Fitting a minibinder to a cyanobacterial RNA-binding protein

This site, on an RNA-binding protein from Cyanophyceae, mixes aromatic rings, prolines and aliphatic side chains with polar groups. A binder must cover the greasy surface without stranding those groups away from water or a hydrogen-bond partner.

The target sequence: MKMNEEQWRLLRKEHWLLLKQQFPIGRKFWAKVGKIKPFGIFIEVDDFPKDSYRYIGLIHIGPIFYYKEECKPLPLDYAQWPQEGTYIYCMVYYYQEEHDNNNGQLSLRWLGETSQSRPEA

The starting 64-residue binder: MSREEAFQLHVRLIEALKAESERNGDTPELFRKVRVVSMAIENSPLLSIKDKKELFDLIQRSLN

Predicted starting complex, target first:
Amino acid sequence: MKMNEEQWRLLRKEHWLLLKQQFPIGRKFWAKVGKIKPFGIFIEVDDFPKDSYRYIGLIHIGPIFYYKEECKPLPLDYAQWPQEGTYIYCMVYYYQEEHDNNNGQLSLRWLGETSQSRPEA
Amino acid sequence: MSREEAFQLHVRLIEALKAESERNGDTPELFRKVRVVSMAIENSPLLSIKDKKELFDLIQRSLN
Repeated sequence: MKMNEEQWRLLRKEHWLLLKQQFPIGRKFWAKVGKIKPFGIFIEVDDFPKDSYRYIGLIHIGPIFYYKEECKPLPLDYAQWPQEGTYIYCMVYYYQEEHDNNNGQLSLRWLGETSQSRPEA
Repeated sequence: MSREEAFQLHVRLIEALKAESERNGDTPELFRKVRVVSMAIENSPLLSIKDKKELFDLIQRSLN
């Protein structure tokens, strides 16, 4: 049976709710740097469902509607940004809720630490 | 300048960034320009918090 648009929407909403349960605001975690774009760094999260395969979290260069002193902005010189494939210590700061055709997204903040390999718990 | 005019000004700036990205790719200069535009949006006294969120979402959609 072919899933209709409403069934797909409900499934996407369910995955977003589960993601928020796993990543409450303020949770700090190590994540792998995925794609680097002029607007920020996408992170990779291995614990997401397989069909949520893209970068669900973003460390944005843009304004942060509130700051916490422990958070580090991405450097102005992008050559000093964490490199793709390295690990960064980040924090869930804000939920960008899903709307229209956009999936929900974790708005993350960098805590200023990097590692060349996945840190062990 | 009105809030609406400020919003549309930034939309046009973002459209220009998108065109530059499509033409030249994600060059060091594009990274610098996106930072400049992002800071201008953040510091605008005319834009609401909702306006700023919408414009940052537009940057992401335009340059992704």

The binder's second helix lays Phe31 against target Ile36, Lys37, Pro38, Tyr78 and Trp81, and Arg35 against target Ile61 and Leu76. Its third helix runs from target Phe65 to Phe39. Each candidate carries edits to the parent sequence, the best binder so far. All structures and binding effects are computed, and none has been tested experimentally.

Is Glu42→Gln with Gln60→Asp a neutral change as far as binding goes?

Result: No, it is predicted to be detrimental. Gln42 gains a hydrogen bond to the target's Ile64 backbone, but the shorter Asp60 bonds to target His60 instead of Gln105, and binder Ile59 loses target Phe39.

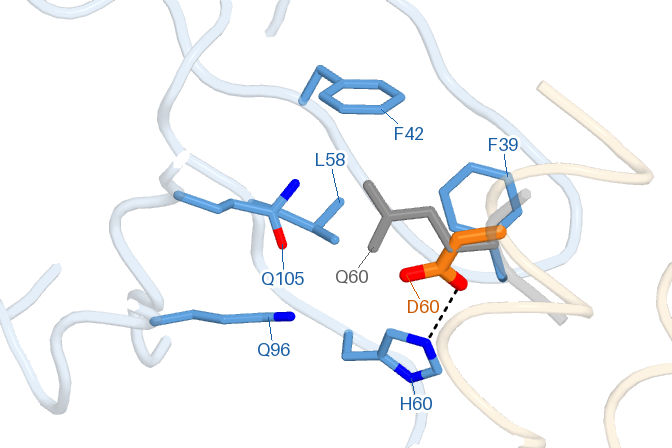
Gln60→Asp, with the old side chain gray, the new one orange, and target residues including Phe39, His60 and Gln105 blue. In every panel, a dashed line is a polar contact in that particular model; the discussion ignores those that don't recur across predictions.

Which direction does binding move with Arg35→Ile and Gln60→Met?

Result: Sharply downward, by prediction. Both replacements keep their nonpolar contacts, but hydrogen bonds to target Gln105 and the Leu74 and Pro75 backbone vanish, as does binder Asp57's bond to target Gln96. Packing alone seems a poor substitute.

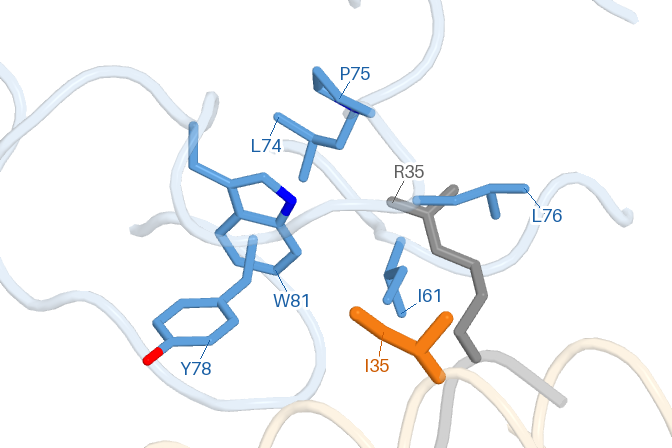
Arg35→Ile beside target Ile61, Leu74, Pro75 and Leu76.

What do Phe31→Ile and Lys52→Met do to complex formation?

Result: It is predicted to be strongly disfavoured. The binder sits differently, and Ile31 keeps only Pro38 of the ring's target partners. Met52 still meets target Phe65.

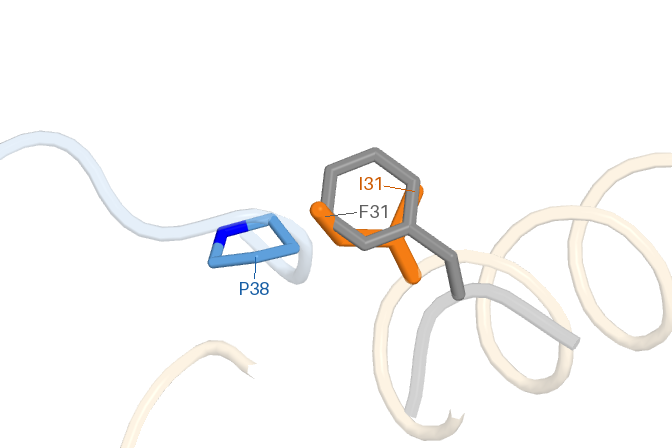
Phe31→Ile beside target Pro38, with the old binder laid onto the new pose.

Would you say Phe31→Asn, Val34→Gln and Ile49→Asn push affinity up or down?

Result: Far down, in the prediction, with no reliable placement of the binder. Side chains that covered target Pro38, Trp81 and Phe65 turn polar together, perhaps removing too much hydrophobic surface.

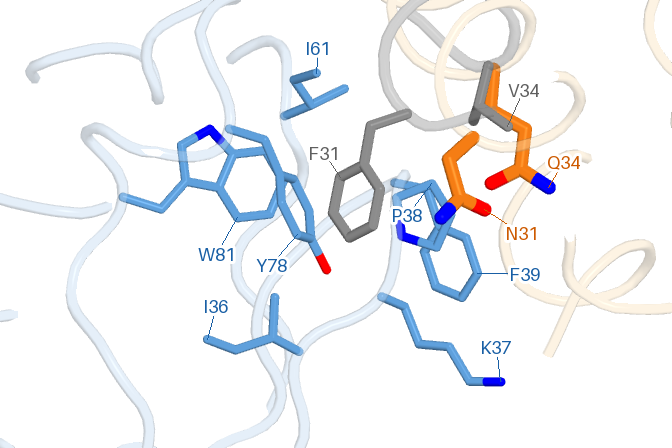
Phe31→Asn and Val34→Gln near target Pro38, Tyr78 and Trp81.

Are Phe31→Lys, Phe56→Asn and Asp57→Asn neutral for binding?

Result: No, they are predicted to be very detrimental. The binder's position becomes uncertain. Two aromatic rings go at once, including the one against target His60 and Phe65, plausibly loosening both helices.

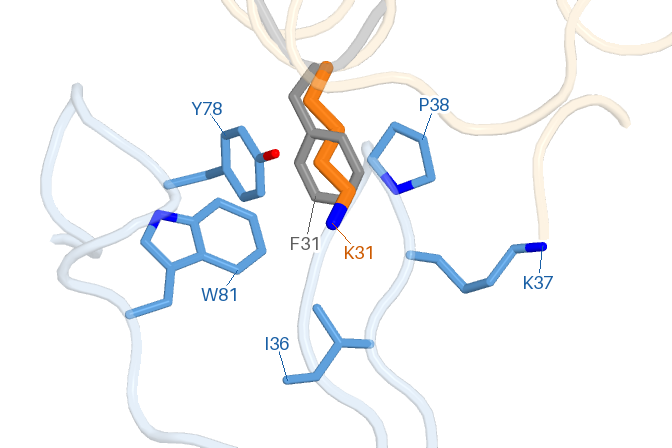
Phe31→Lys near target Lys37, Tyr78 and Trp81, with the candidate laid onto the earlier pose.

Which way does binding go with Phe31→Leu, Glu42→Lys and Asp57→Ser?

Result: Steeply downward, as modelled. Leucine stays hydrophobic, but a charge reverses beside target Pro63 and the partner of target Gln96 shortens. No dependable complex emerges to show which matters.

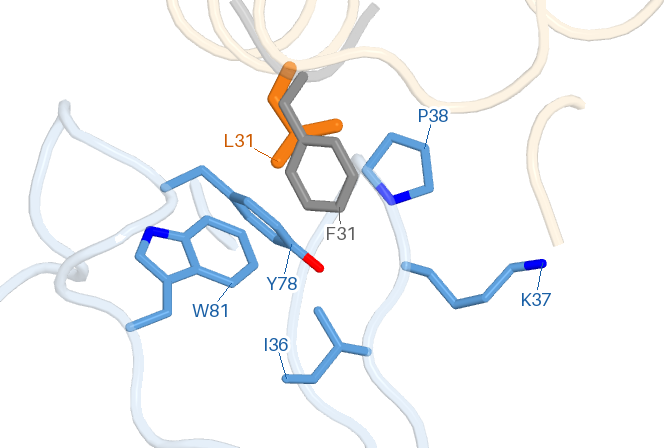
Phe31→Leu among target Ile36, Pro38, Tyr78 and Trp81.

How does complex formation fare with Asp26→Val, Phe31→Leu and Leu63→Ile?

Result: It is predicted to be heavily disfavoured, and the binder cannot be placed with confidence. Valine cannot keep Asp26's salt bridge to target Lys37, which may compound the reshaping of two hydrophobic contacts.

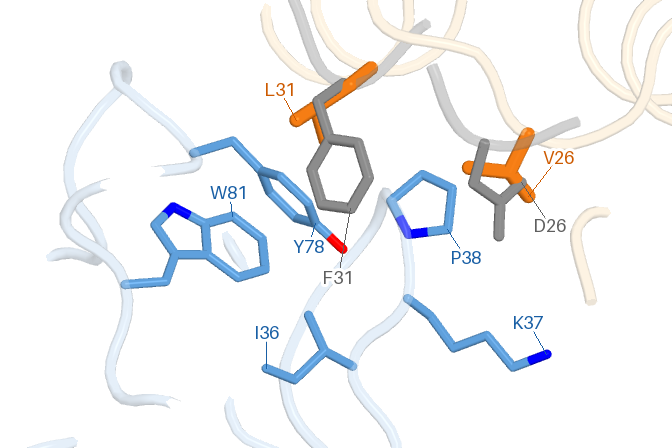
Phe31→Leu and Asp26→Val near target Lys37, Pro38 and Tyr78.

In your view, do Phe31→Asp and Glu42→Tyr raise or lower affinity?

Result: They greatly lower predicted affinity, leaving no trustworthy arrangement. Burying a carboxylate near target Trp81 could be costly, though the bulky tyrosine may contribute.

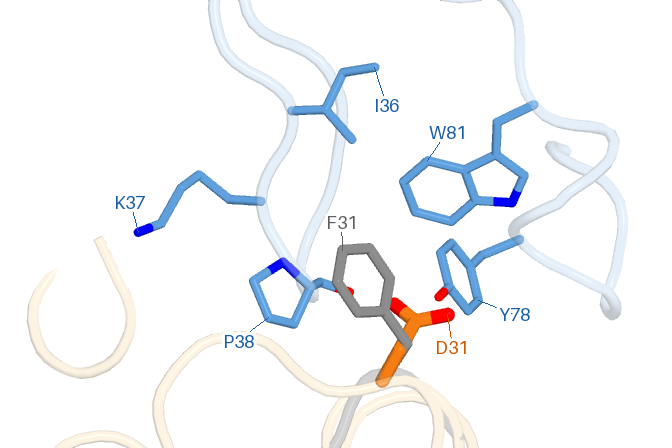
Phe31→Asp near target Pro38, Tyr78 and Trp81, with the candidate laid onto the earlier pose.

Is Arg35→Leu with Phe56→Ile a neutral change?

Result: No, predicted binding weakens. Leu35 still rests on target Ile61 and Leu76, but its side chain cannot hydrogen-bond to the target backbone. Position 56 trades target His60 and Phe65 for Ile64.

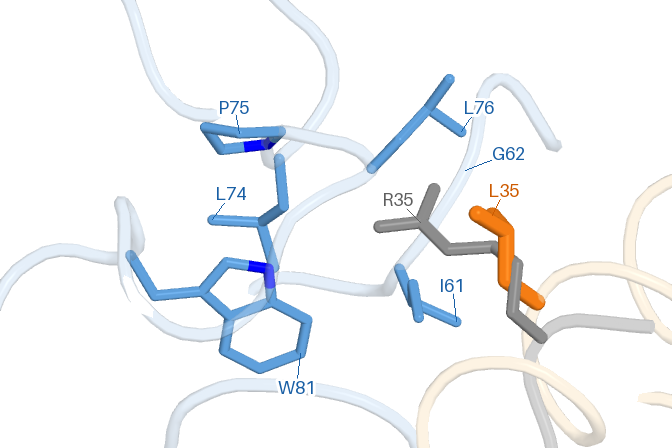
Arg35→Leu beside target Ile61, Leu74 and Leu76.

Where does binding move with Asp57→Tyr, Leu63→Tyr and Asn64→Asp?

Result: Far downward, by prediction. Tyr57 hydrogen-bonds to target Asn102 instead of Gln96, and Tyr63 adds target Lys37, while Asp64 leaves target Phe39 and Phe42. A negative charge may suit those rings poorly.

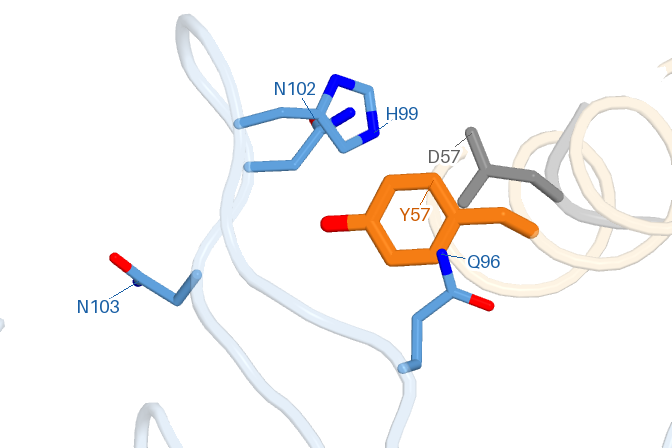
Asp57→Tyr near target Gln96, His99 and Asn102.

What is the outcome of Lys53→Met and Asn64→Gln for complex formation?

Result: It is predicted to be favoured, and both edits enter the parent sequence. Lys53 only grazes target Tyr94, whereas Met53 lies against Tyr94 and Phe65, as suits a flexible nonpolar chain. Gln64 keeps target Phe39 but releases Phe42. Either edit could be responsible.

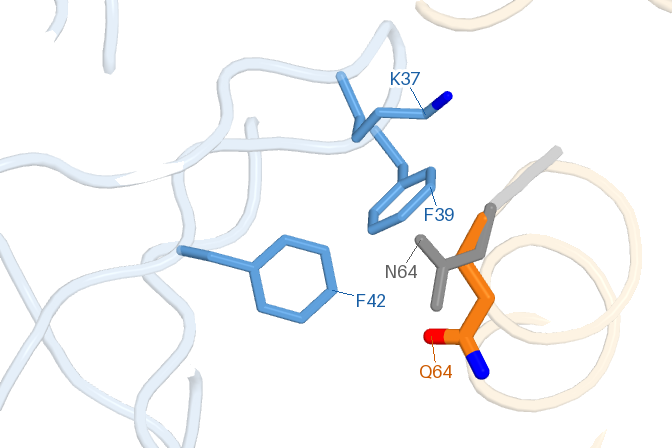
Asn64→Gln beside target Lys37, Phe39 and Phe42.

Would you expect His10→Gln, Leu13→Lys and Met39→Asp to push affinity up or down?

Result: Up, as computed, and all three are carried forward. Met39 only brushes target Leu76, and no replacement touches the target steadily. Binder Lys52 picks up target Phe65, while binder Phe56 loses target His60. These contacts do not explain the gain.

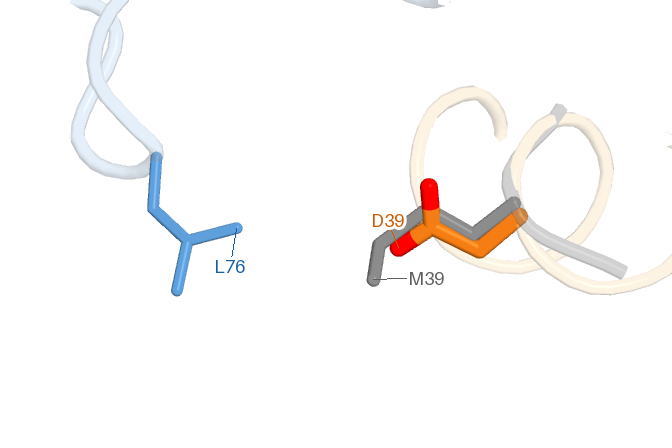
Met39→Asp beside target Leu76.

Are Glu42→Asp and Leu63→Ala neutral as far as binding goes?

Result: No, they are predicted to be highly detrimental. Asp42 settles against target Pro63. Ala63 still touches target Phe39 but probably covers less of it, and its backbone bond to target Lys37 is gone.

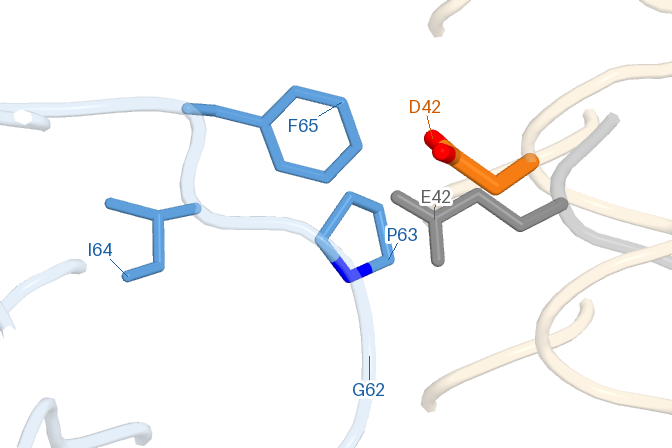
Glu42→Asp near target Pro63, Ile64 and Phe65.

Which direction does binding take with Arg35→Trp, Glu42→Ala and Met53→Leu?

Result: Predicted binding stays about flat, so the parent sequence stands. Tryptophan, which can donate a hydrogen bond, keeps the one to the target's Leu74 backbone and covers Ile61, Pro75 and Leu76. Ala42 gives up only glancing contacts, and Leu53 loses target Tyr94.

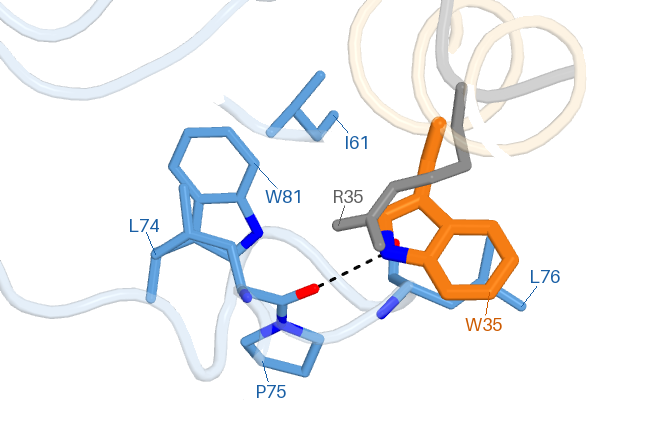
Arg35→Trp beside target Leu74, Pro75 and Leu76.

How do Phe31→Asn and Met53→Lys affect complex formation?

Result: They are predicted to leave it roughly unaffected, and neither is kept. Asn31 hydrogen-bonds to the target's Pro38 backbone and touches Tyr78, while Lys53 retains target Phe65. The new bond may offset the lost ring, although the earlier Asn31 candidate, with a different parent and companion edits, fares much worse.

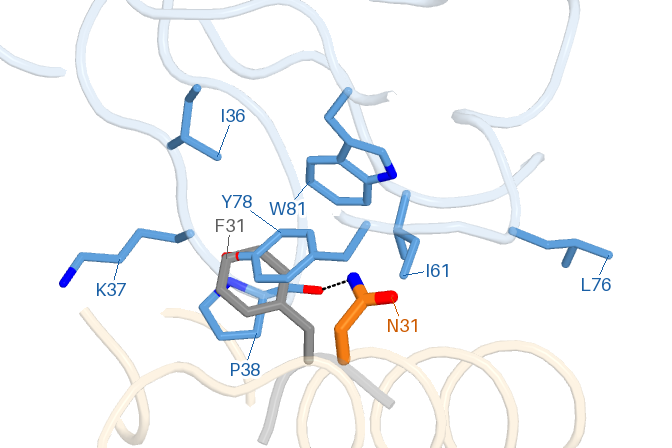
Phe31→Asn among target Pro38, Tyr78 and Trp81.

Do you think Val34→Ile and Arg35→Glu send affinity up or down?

Result: Far down, by prediction, with no credible docking. Glutamate cannot donate arginine's hydrogen bonds, and the larger Ile34 may crowd target Pro38 and Phe39.

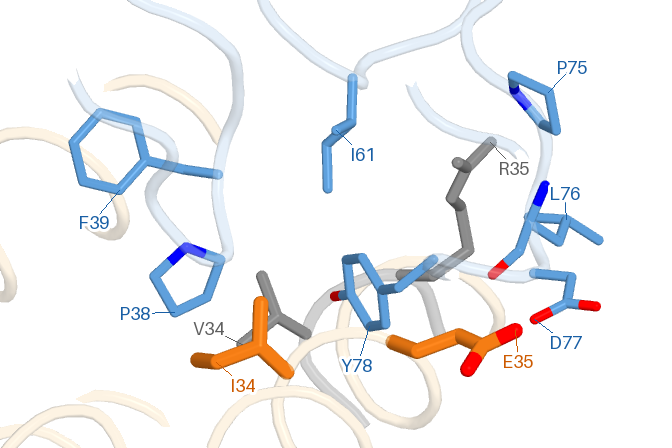
Arg35→Glu and Val34→Ile near target Pro38, Phe39, Leu76 and Asp77.

Is Arg35→Tyr with Lys52→Arg a neutral change?

Result: Yes, about neutral as modelled, and the parent sequence stays. Like tryptophan, Tyr35 covers target Ile61, Pro75 and Leu76 while bonding to the Leu74 backbone. Arg52 leaves target Phe65 and only skims Ile64.

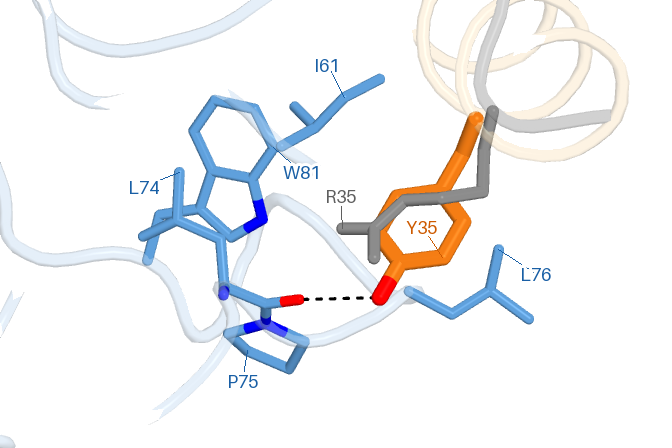
Arg35→Tyr beside target Ile61, Leu74 and Pro75.

Which way does binding move with Met1→Pro, Glu42→Gln and Leu47→Phe?

Result: Essentially nowhere, in the prediction, so none is retained. Positions 1 and 47 remain off the interface. Gln42 bonds to the target's Pro63 backbone and meets Ile64, while binder Lys52 loses target Phe65.

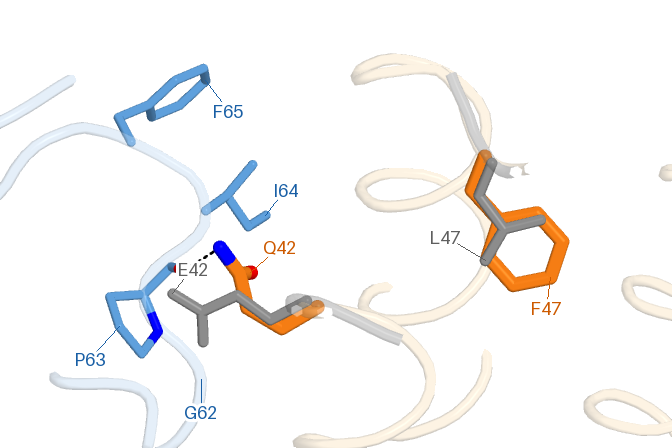
Glu42→Gln and Leu47→Phe with target Pro63, Ile64 and Phe65.

What happens to complex formation with Phe56→Leu, Leu63→Tyr and Gln64→Arg?

Result: It is predicted to be strongly disfavoured. Leu56 loses the ring's contact with target Ile64, and Arg64 leaves target Phe39. Tyr63 touches target Lys37 and Phe39 but lacks the backbone bond, suggesting a less well seated third helix.

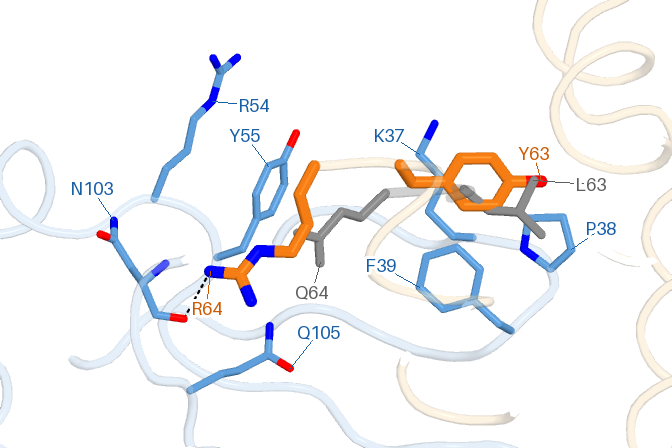
Leu63→Tyr and Gln64→Arg near target Lys37, Phe39 and Gln105, with the old binder laid onto the new pose.

The best design overall carries His10→Gln, Leu13→Lys, Met39→Asp, Lys53→Met and Asn64→Gln. It is predicted to bind better than the starting binder, through a confidently modelled interface.

Its sequence: MSREEAFQLQVRKIEALKAESERNGDTPELFRKVRVVSDAIENSPLLSIKDKMELFDLIQRSLQ

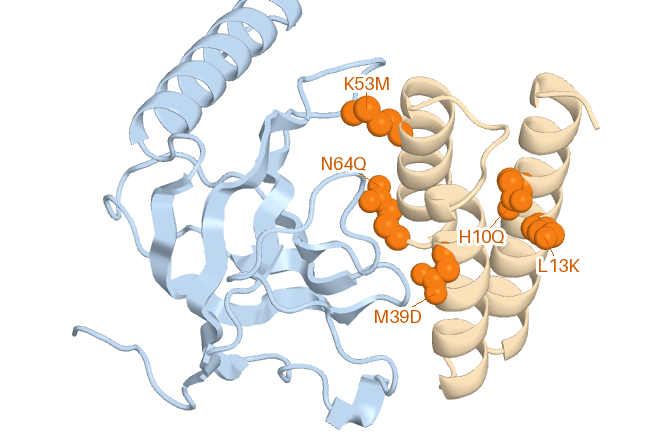
The final complex, with the target pale blue, the binder pale orange and side chains that differ from the start as orange spheres.

On the binder's second helix, the predictions favor a side chain at 35 that both covers target Ile61 and Leu76 and hydrogen-bonds to the Leu74 backbone: arginine, tryptophan or tyrosine. Binder Phe31 and Val34 cover target Pro38, beside binder Asp26's salt bridge to target Lys37. Most candidates replacing Phe31 fare badly, though asparagine is tolerated in one setting.

Along the third helix, the favored design sets Met53 against target Phe65 and Tyr94, Phe56 against target Ile64, and Leu63 and the terminal Gln64 against target Phe39. Binder Asp57 and Gln60 supply hydrogen bonds.

Because edits always come in groups, individual preferences remain inferences. With that caution, the predictions argue against aliphatic or acidic residues at binder position 35, a charge at 31, losing the ring at 56, replacing Leu63, and turning several hydrophobic contacts polar at once.